Engineer: This site on holo-[acyl-carrier-protein] synthase from Bacillota mixes greasy side chains with charged ones, across helices and loops. How does a minibinder cover the first kind without stranding the second?

The target sequence is: MYIGTDIIEIQRFEKLTAYESGLCRIFTKQELELTKDLSYAKKLETLAGKFAGKEATVKALGTGFDRNISFKDIEILKNEKGKPILNLHNKAKELSDELAISEYNISISHCSNYAIAMVILT

The starting binder is: NIIRDIVLRLYLLMPEDDSEDDEEAIMSEFRKLLEAEVDDKEEREEILKEFEKVVKEVRKKNPGSSSLEEIVESVAIEFIASR

Co-folded model of the target and the binder:
Amino acid sequence: MYIGTDIIEIQRFEKLTAYESGLCRIFTKQELELTKDLSYAKKLETLAGKFAGKEATVKALGTGFDRNISFKDIEILKNEKGKPILNLHNKAKELSDELAISEYNISISHCSNYAIAMVILT
Amino acid sequence: NIIRDIVLRLYLLMPEDDSEDDEEAIMSEFRKLLEAEVDDKEEREEILKEFEKVVKEVRKKNPGSSSLEEIVESVAIEFIASR
């Protein structure tokens, strides 16, 4: 069982992503598409939550220098009930398989100022 | 964590680049961002040494034709994972 948590300040996340080109380096097209109809404030909260989820996943996997995992290899979408669903791709998927992980669980919460994510890989 | 934040900013602001002198380019840009965030010279030098060490380790472990963007992303992820 592998566990990672992350908390981020949404205002600091906003500063980091002030240049829109940076969003496509962190988020997949599908992740960004899910935010297209949201207000700026809701888009920011949603993306901050996903970024916290990506960082929590990195911490749970415990990556080393030789893994070449990308932020976009850690994809957080939603099921039909709106629950976040964690998908691993490419090098992140390969590491997951090496660790004998078969189940990905994620929970994301936020308030006006902070987003928190918890990832459990079993 | 100041190093993680600076490395992430470096990654997010990078232009597309296929320069063969990528370690020097990475170090130069990181130094500029670091000088904007940290006033203390000794603290800057410690941070620079730590960053340079991780860049060299990432490059050594990924000897192929990794782009500058891929190297910086891997460095950012390592600083996230090592916490």

Analyst: All structures and binding effects here are computed, not measured. The binder's first helix lies against target R12, L16, Y19 and R25, its third meets target F65, and its fourth runs past target E55, V58, S70 and F71.

Engineer: Take N62D with I77E. Binder N62 hydrogen-bonds to target N68, and I77 packs against target V58, I69, S70 and F71.

Analyst: The pair is predicted to be very harmful, leaving no reliable pose. Burying a carboxylate in that greasy patch is probably costly, though either substitution could contribute.

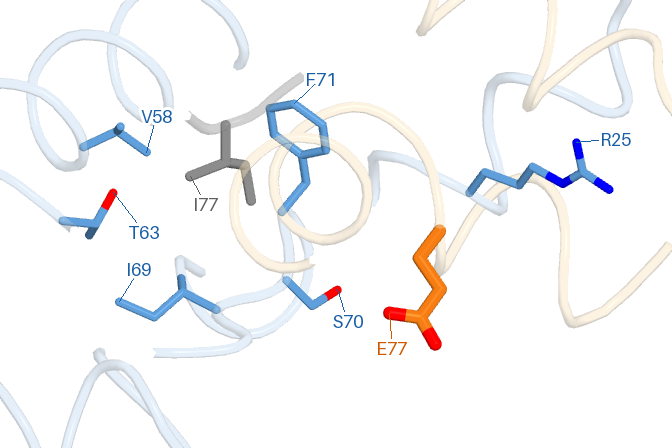
I77E on the earlier pose near target V58, I69 and F71, with the old side chain gray, the new orange and target residues blue. Here and below, any dashes link polar atoms that lie close in one sampled model; the text goes by what most predictions agree on, which may be fewer bonds.

Engineer: What about L13Q and E78N? Binder L13 rests on target Y19, and E78 on target F65.

Analyst: The modelled interaction gets stronger, and this becomes the working design. Q13 only grazes Y19 and N78 stays on F65, while binder L12 and P15 gain backbone hydrogen bonds to target R25. Those bonds may help, as may removing a charge beside an aromatic ring.

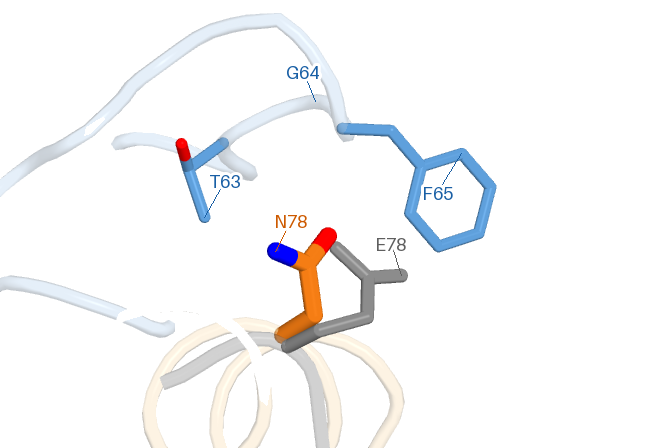
E78N beside target T63, G64 and F65.

Engineer: And Q13D with S74F? Binder Q13 brushes target Y19 and R25, while S74 hydrogen-bonds to target N68.

Analyst: Much weaker in the model. F74 lies against target F65, R67 and N68, but the serine's bond goes, as does binder L12's bond to target R25. Added bulk may not repay those losses.

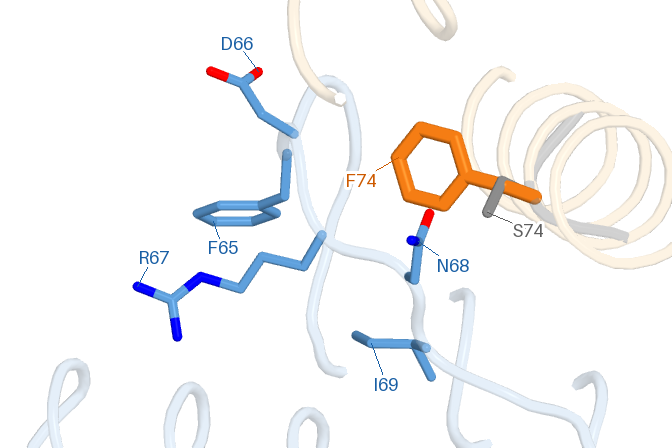
S74F among target F65, R67 and N68.

Engineer: Consider R4A, L12M, E16Q and E73Y. Binder R4 pairs with target D6 and E55; L12 touches target L16, G22, R25 and I26; E16 grazes R25; and E73 hydrogen-bonds to target S70 and the F71 backbone.

Analyst: The modelled interaction gets far weaker, with no dependable pose. Several contacts are disturbed at once, so blame cannot be assigned.

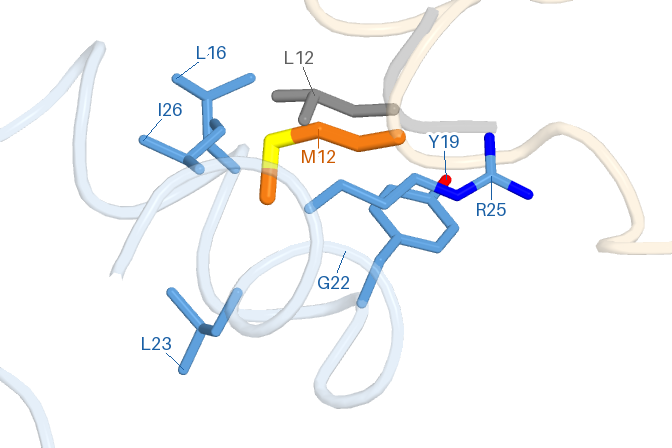
L12M near target L16, G22, R25 and I26.

Engineer: How about Y11F, Q13L, N62S and I77A? Binder Y11 contacts target R25 and F71, Q13 skims target Y19, N62 now bonds to the target F65 backbone, and I77 fills its greasy patch.

Analyst: This set is predicted to be severely harmful, and no pose is convincing. Alanine would plausibly leave a cavity, but it is not tested alone.

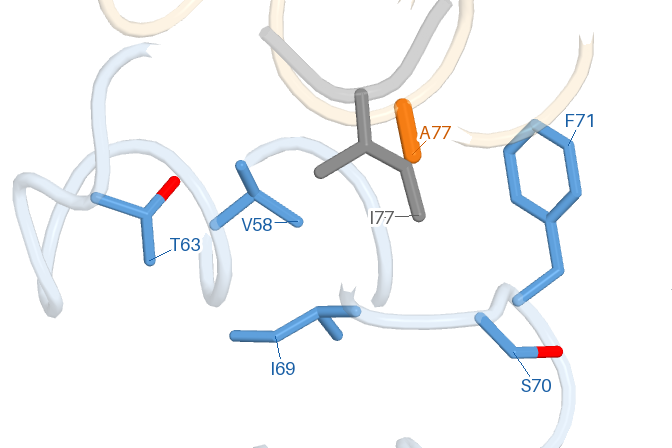
I77A facing target V58, I69 and F71.

Engineer: Suppose E73K joins I77E, replacing the binder residues that bond to target S70 and pack on target V58, I69 and F71.

Analyst: The modelled interaction gets much weaker, without a trustworthy pose. Lysine cannot accept glutamate's hydrogen bonds, and a charge again enters a nonpolar patch. Either could be enough.

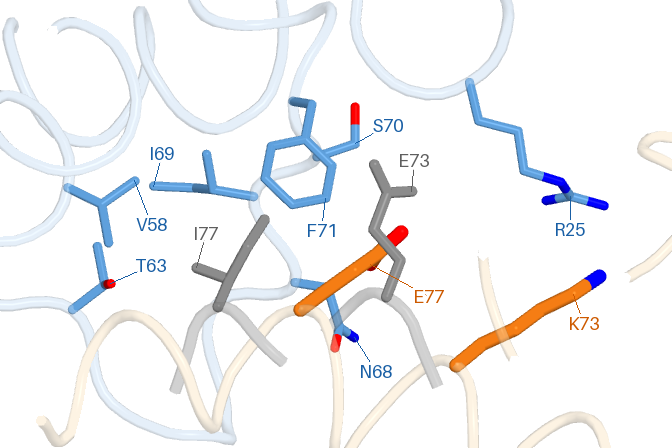
E73K and I77E near target I69, S70 and F71.

Engineer: What of N62K and A81S? Binder N62 meets the target F65 backbone and N68, while A81 just reaches target V58 and T63.

Analyst: They are predicted to be harmful. K62 bonds to N68 and S81 to the T63 backbone, but the F65 backbone bond disappears, along with binder S74's bond to N68. Asparagine may fit this loop better.

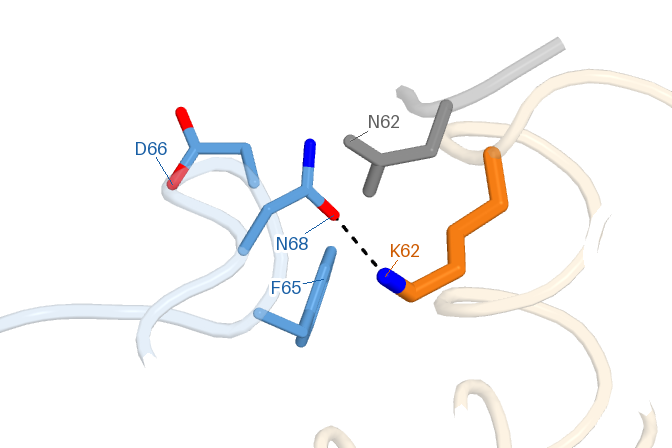
N62K beside target F65, D66 and N68.

Engineer: Take R9F, N62S, I80N and R83E. Binder R9 lies on target L16, N62 bonds to the target F65 backbone, I80 packs on target E55, V58, K59 and F71, and R83 grazes K59.

Analyst: The modelled interaction weakens sharply. F9 keeps L16, S62 bonds to target N68 instead, and E83 finds no lasting partner. N80 bonds to E55 but gives up its other packing, probably a poor trade.

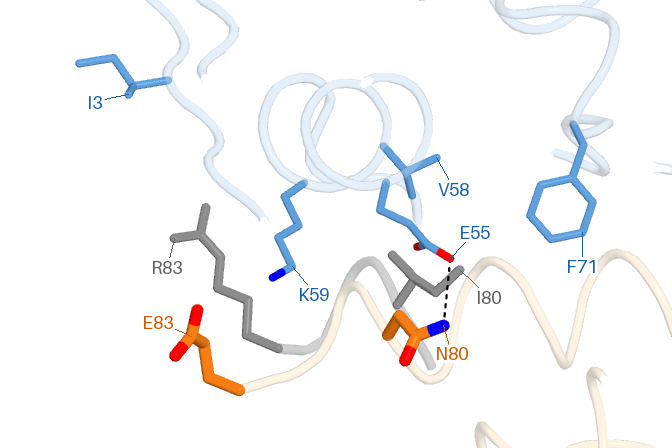
I80N and R83E near target E55, V58, K59 and F71.

Engineer: And S65I with E69L? Binder S65 has no regular partner, and E69 forms a salt bridge with target R25.

Analyst: This variant is predicted to be helpful and becomes the working design. I65 reaches target N68, L69 packs against R25, and binder N78 gains a bond to the target F65 backbone. Arginine's long stem offers nonpolar surface, so packing may compensate for the lost bridge.

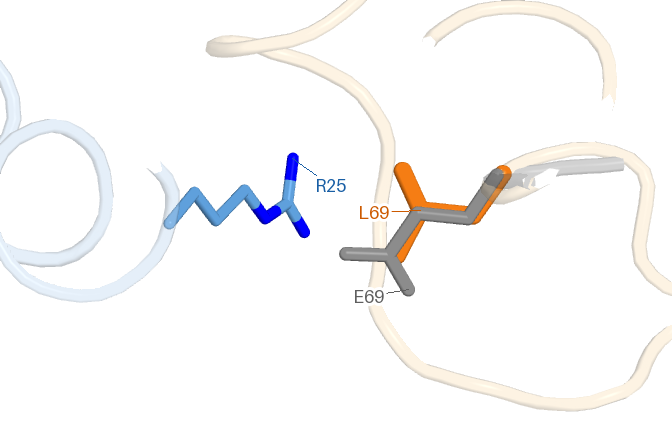
E69L beside target R25.

Engineer: What happens with R9L and N62M? Binder R9 touches target L16, and N62 bonds to the target F65 backbone.

Analyst: The modelled interaction gets weaker. L9 keeps L16, while M62 lies on target D66 and N68 without the hydrogen bond. That loss seems the likelier cause.

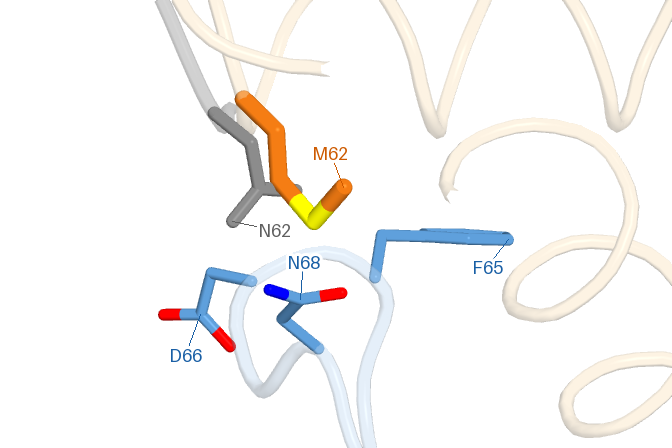
N62M near target F65, D66 and N68.

Engineer: Consider D5E, I65V, E73Y and I80V. Binder D5 pairs with target R12, I65 touches target N68, E73 bonds to target S70 and F71, and I80 packs on target E55, V58 and F71.

Analyst: The predicted harm is large. E5 keeps its bridge, but V65 hardly reaches N68 and V80 loses steady contact. Y73 bonds to E55 in place of S70 and F71. Shorter side chains and displaced bonds may both matter.

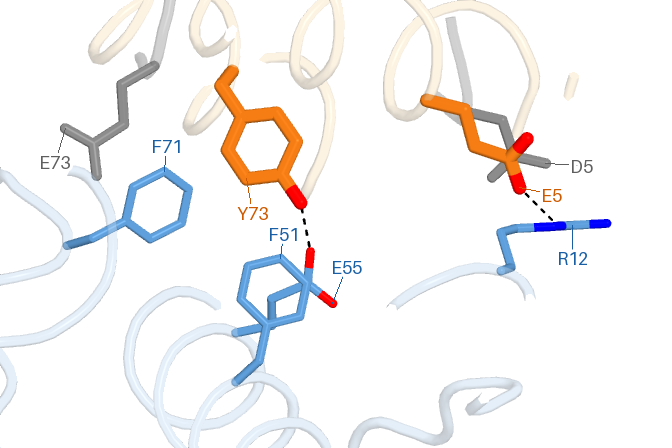
E73Y and D5E near target R12, E55 and F71, with the old binder laid onto the new pose.

Engineer: How about R9L with E16D? Binder R9 sits on target L16, and binder E16 now forms a salt bridge with target R25.

Analyst: They are predicted to be harmless, with no real gain, so the working design stays. Both contacts survive. This points toward N62M as the trouble in the earlier pairing with R9L.

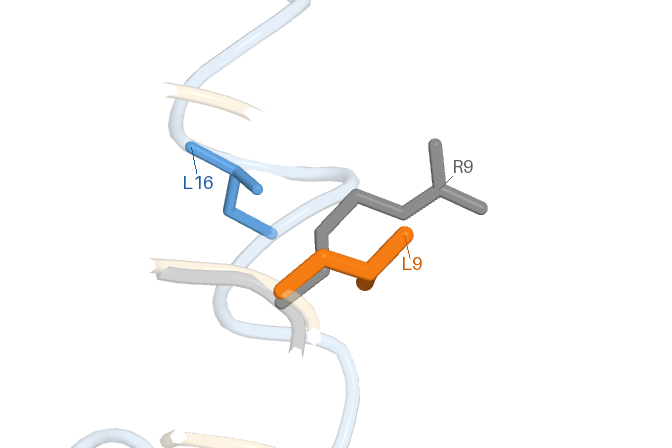
R9L against target L16.

Engineer: Take R4I, R9L, D21M and S66K. Binder R4 pairs with target E55 and R9 touches target L16; D21 and S66 have no steady target partner.

Analyst: The modelled interaction strengthens, and all four enter the working design. I4 only grazes E55, M21 and K66 remain out of contact, and binder L9 and L12 both reach target Y19. That packing may help, but R9L brought no gain with E16D, so the contacts do not settle the cause.

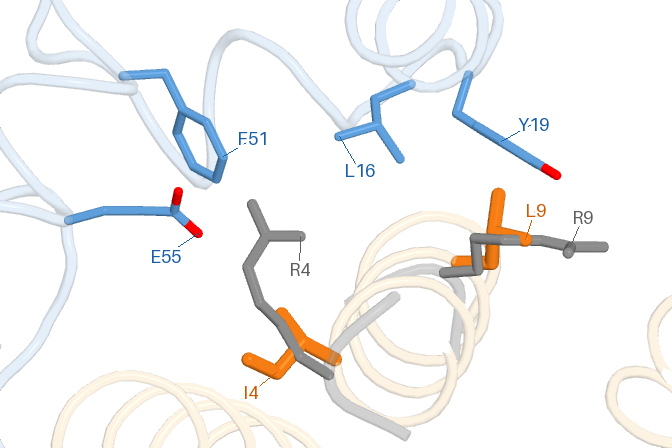
R9L and R4I near target L16, Y19, F51 and E55.

Engineer: And Y11Q with E57I? Binder Y11 packs on target R25 and F71 and bonds to R25 through its backbone; E57 rests on target F65.

Analyst: This pair is predicted to be harmful. I57 still touches F65 and Q11 keeps the backbone bond, but the ring's packing is gone, the probable cost.

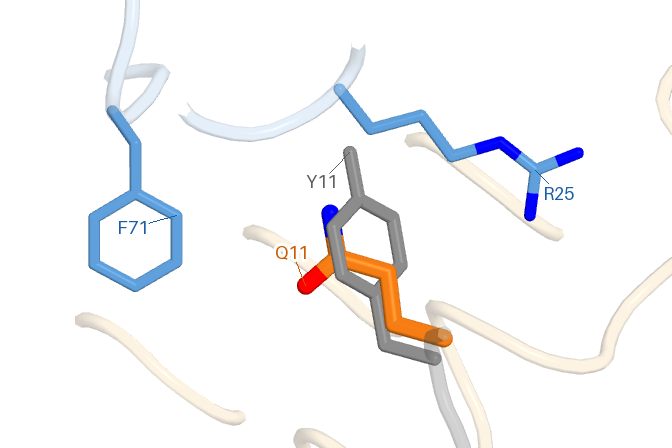
Y11Q beside target R25 and F71.

Engineer: What about Y11G, M14D, N62D and E73S? Binder Y11 and M14 make backbone bonds to target R25, N62 bonds to target F65 and N68, and E73 to target S70 and F71.

Analyst: The modelled interaction gets far weaker, and the pose is uncertain. Glycine removes the ring and can loosen a helix, while serine may be too short for glutamate's partners. No single cause is separable.

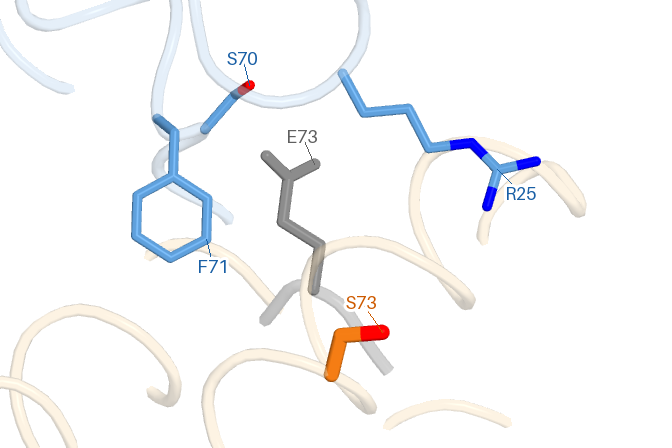
E73S on the earlier pose, near target R25, S70 and F71.

Engineer: Suppose Q13A comes with E57S. Binder Q13 lies on target Y19, and E57 on target F65.

Analyst: The modelled interaction is about unchanged, and the working design stays. Both smaller residues keep their partners, suggesting that neither position needs a long side chain.

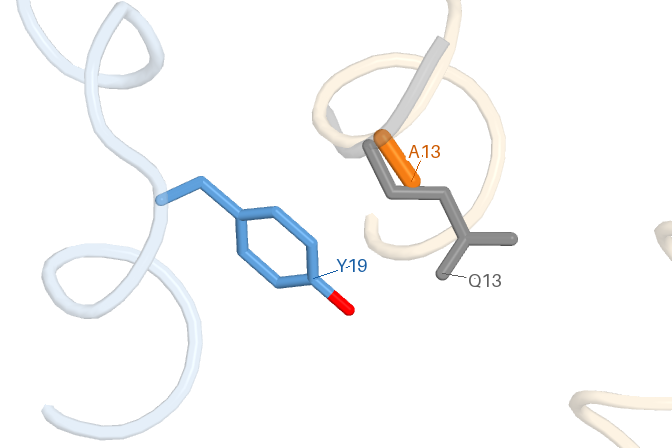
Q13A beside target Y19.

Engineer: And L9V with E73F? Binder L9 packs on target L16 and Y19, while E73 bonds to target S70 and the F71 backbone.

Analyst: They are predicted to be very harmful. V9 loses L16, and F73 packs on target I69, S70 and F71 without hydrogen bonds. Every variant replacing E73 does badly, suggesting those bonds matter, though it never changes alone.

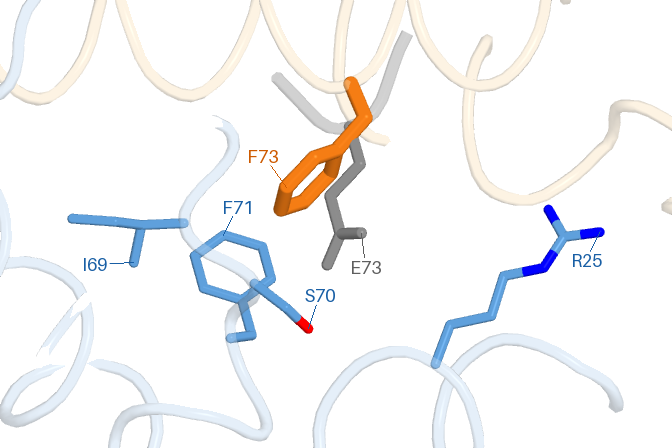
E73F near target I69, S70 and F71.

Engineer: Which design comes out best overall?

Analyst: The working design, carrying R4I, R9L, L13Q, D21M, S65I, S66K, E69L and E78N. Its modelled interaction is far stronger than the start's, with a confidently predicted interface.

Its sequence is: NIIIDIVLLLYLQMPEDDSEMDEEAIMSEFRKLLEAEVDDKEEREEILKEFEKVVKEVRKKNPGIKSLLEIVESVAINFIASR

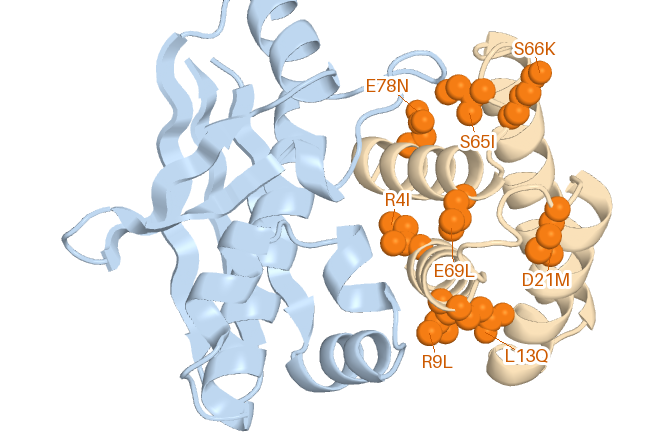
The final complex, with the target pale blue, the binder pale orange and side chains that differ from the start as orange spheres.

Engineer: So what does this target want from a binder?

Analyst: The predictions favor a nonpolar core with well-placed polar partners, though substitutions always come in groups, so each assignment is an inference. Binder I77 and I80 cover target V58 and F71, Y11 lays a ring against target R25 and F71, and leucines at binder 8, 9 and 12 cover target L16 and its surroundings. Binder E73 supplies acceptors for target S70 and the F71 backbone, and N62 a compact amide for the loop around target F65. Binder D5 pairs with target R12, while target R25 takes backbone hydrogen bonds, an acid at binder 16 and leucine packing from binder 69.

Binder positions 13 and 57 tolerate small residues, and the salt bridges from 4 and 69 appear dispensable. The predictions argue against charging or shrinking binder 77, shortening 80, removing the ring at 11, or trading the hydrogen bonds of 62, 73 and 74 for bulk.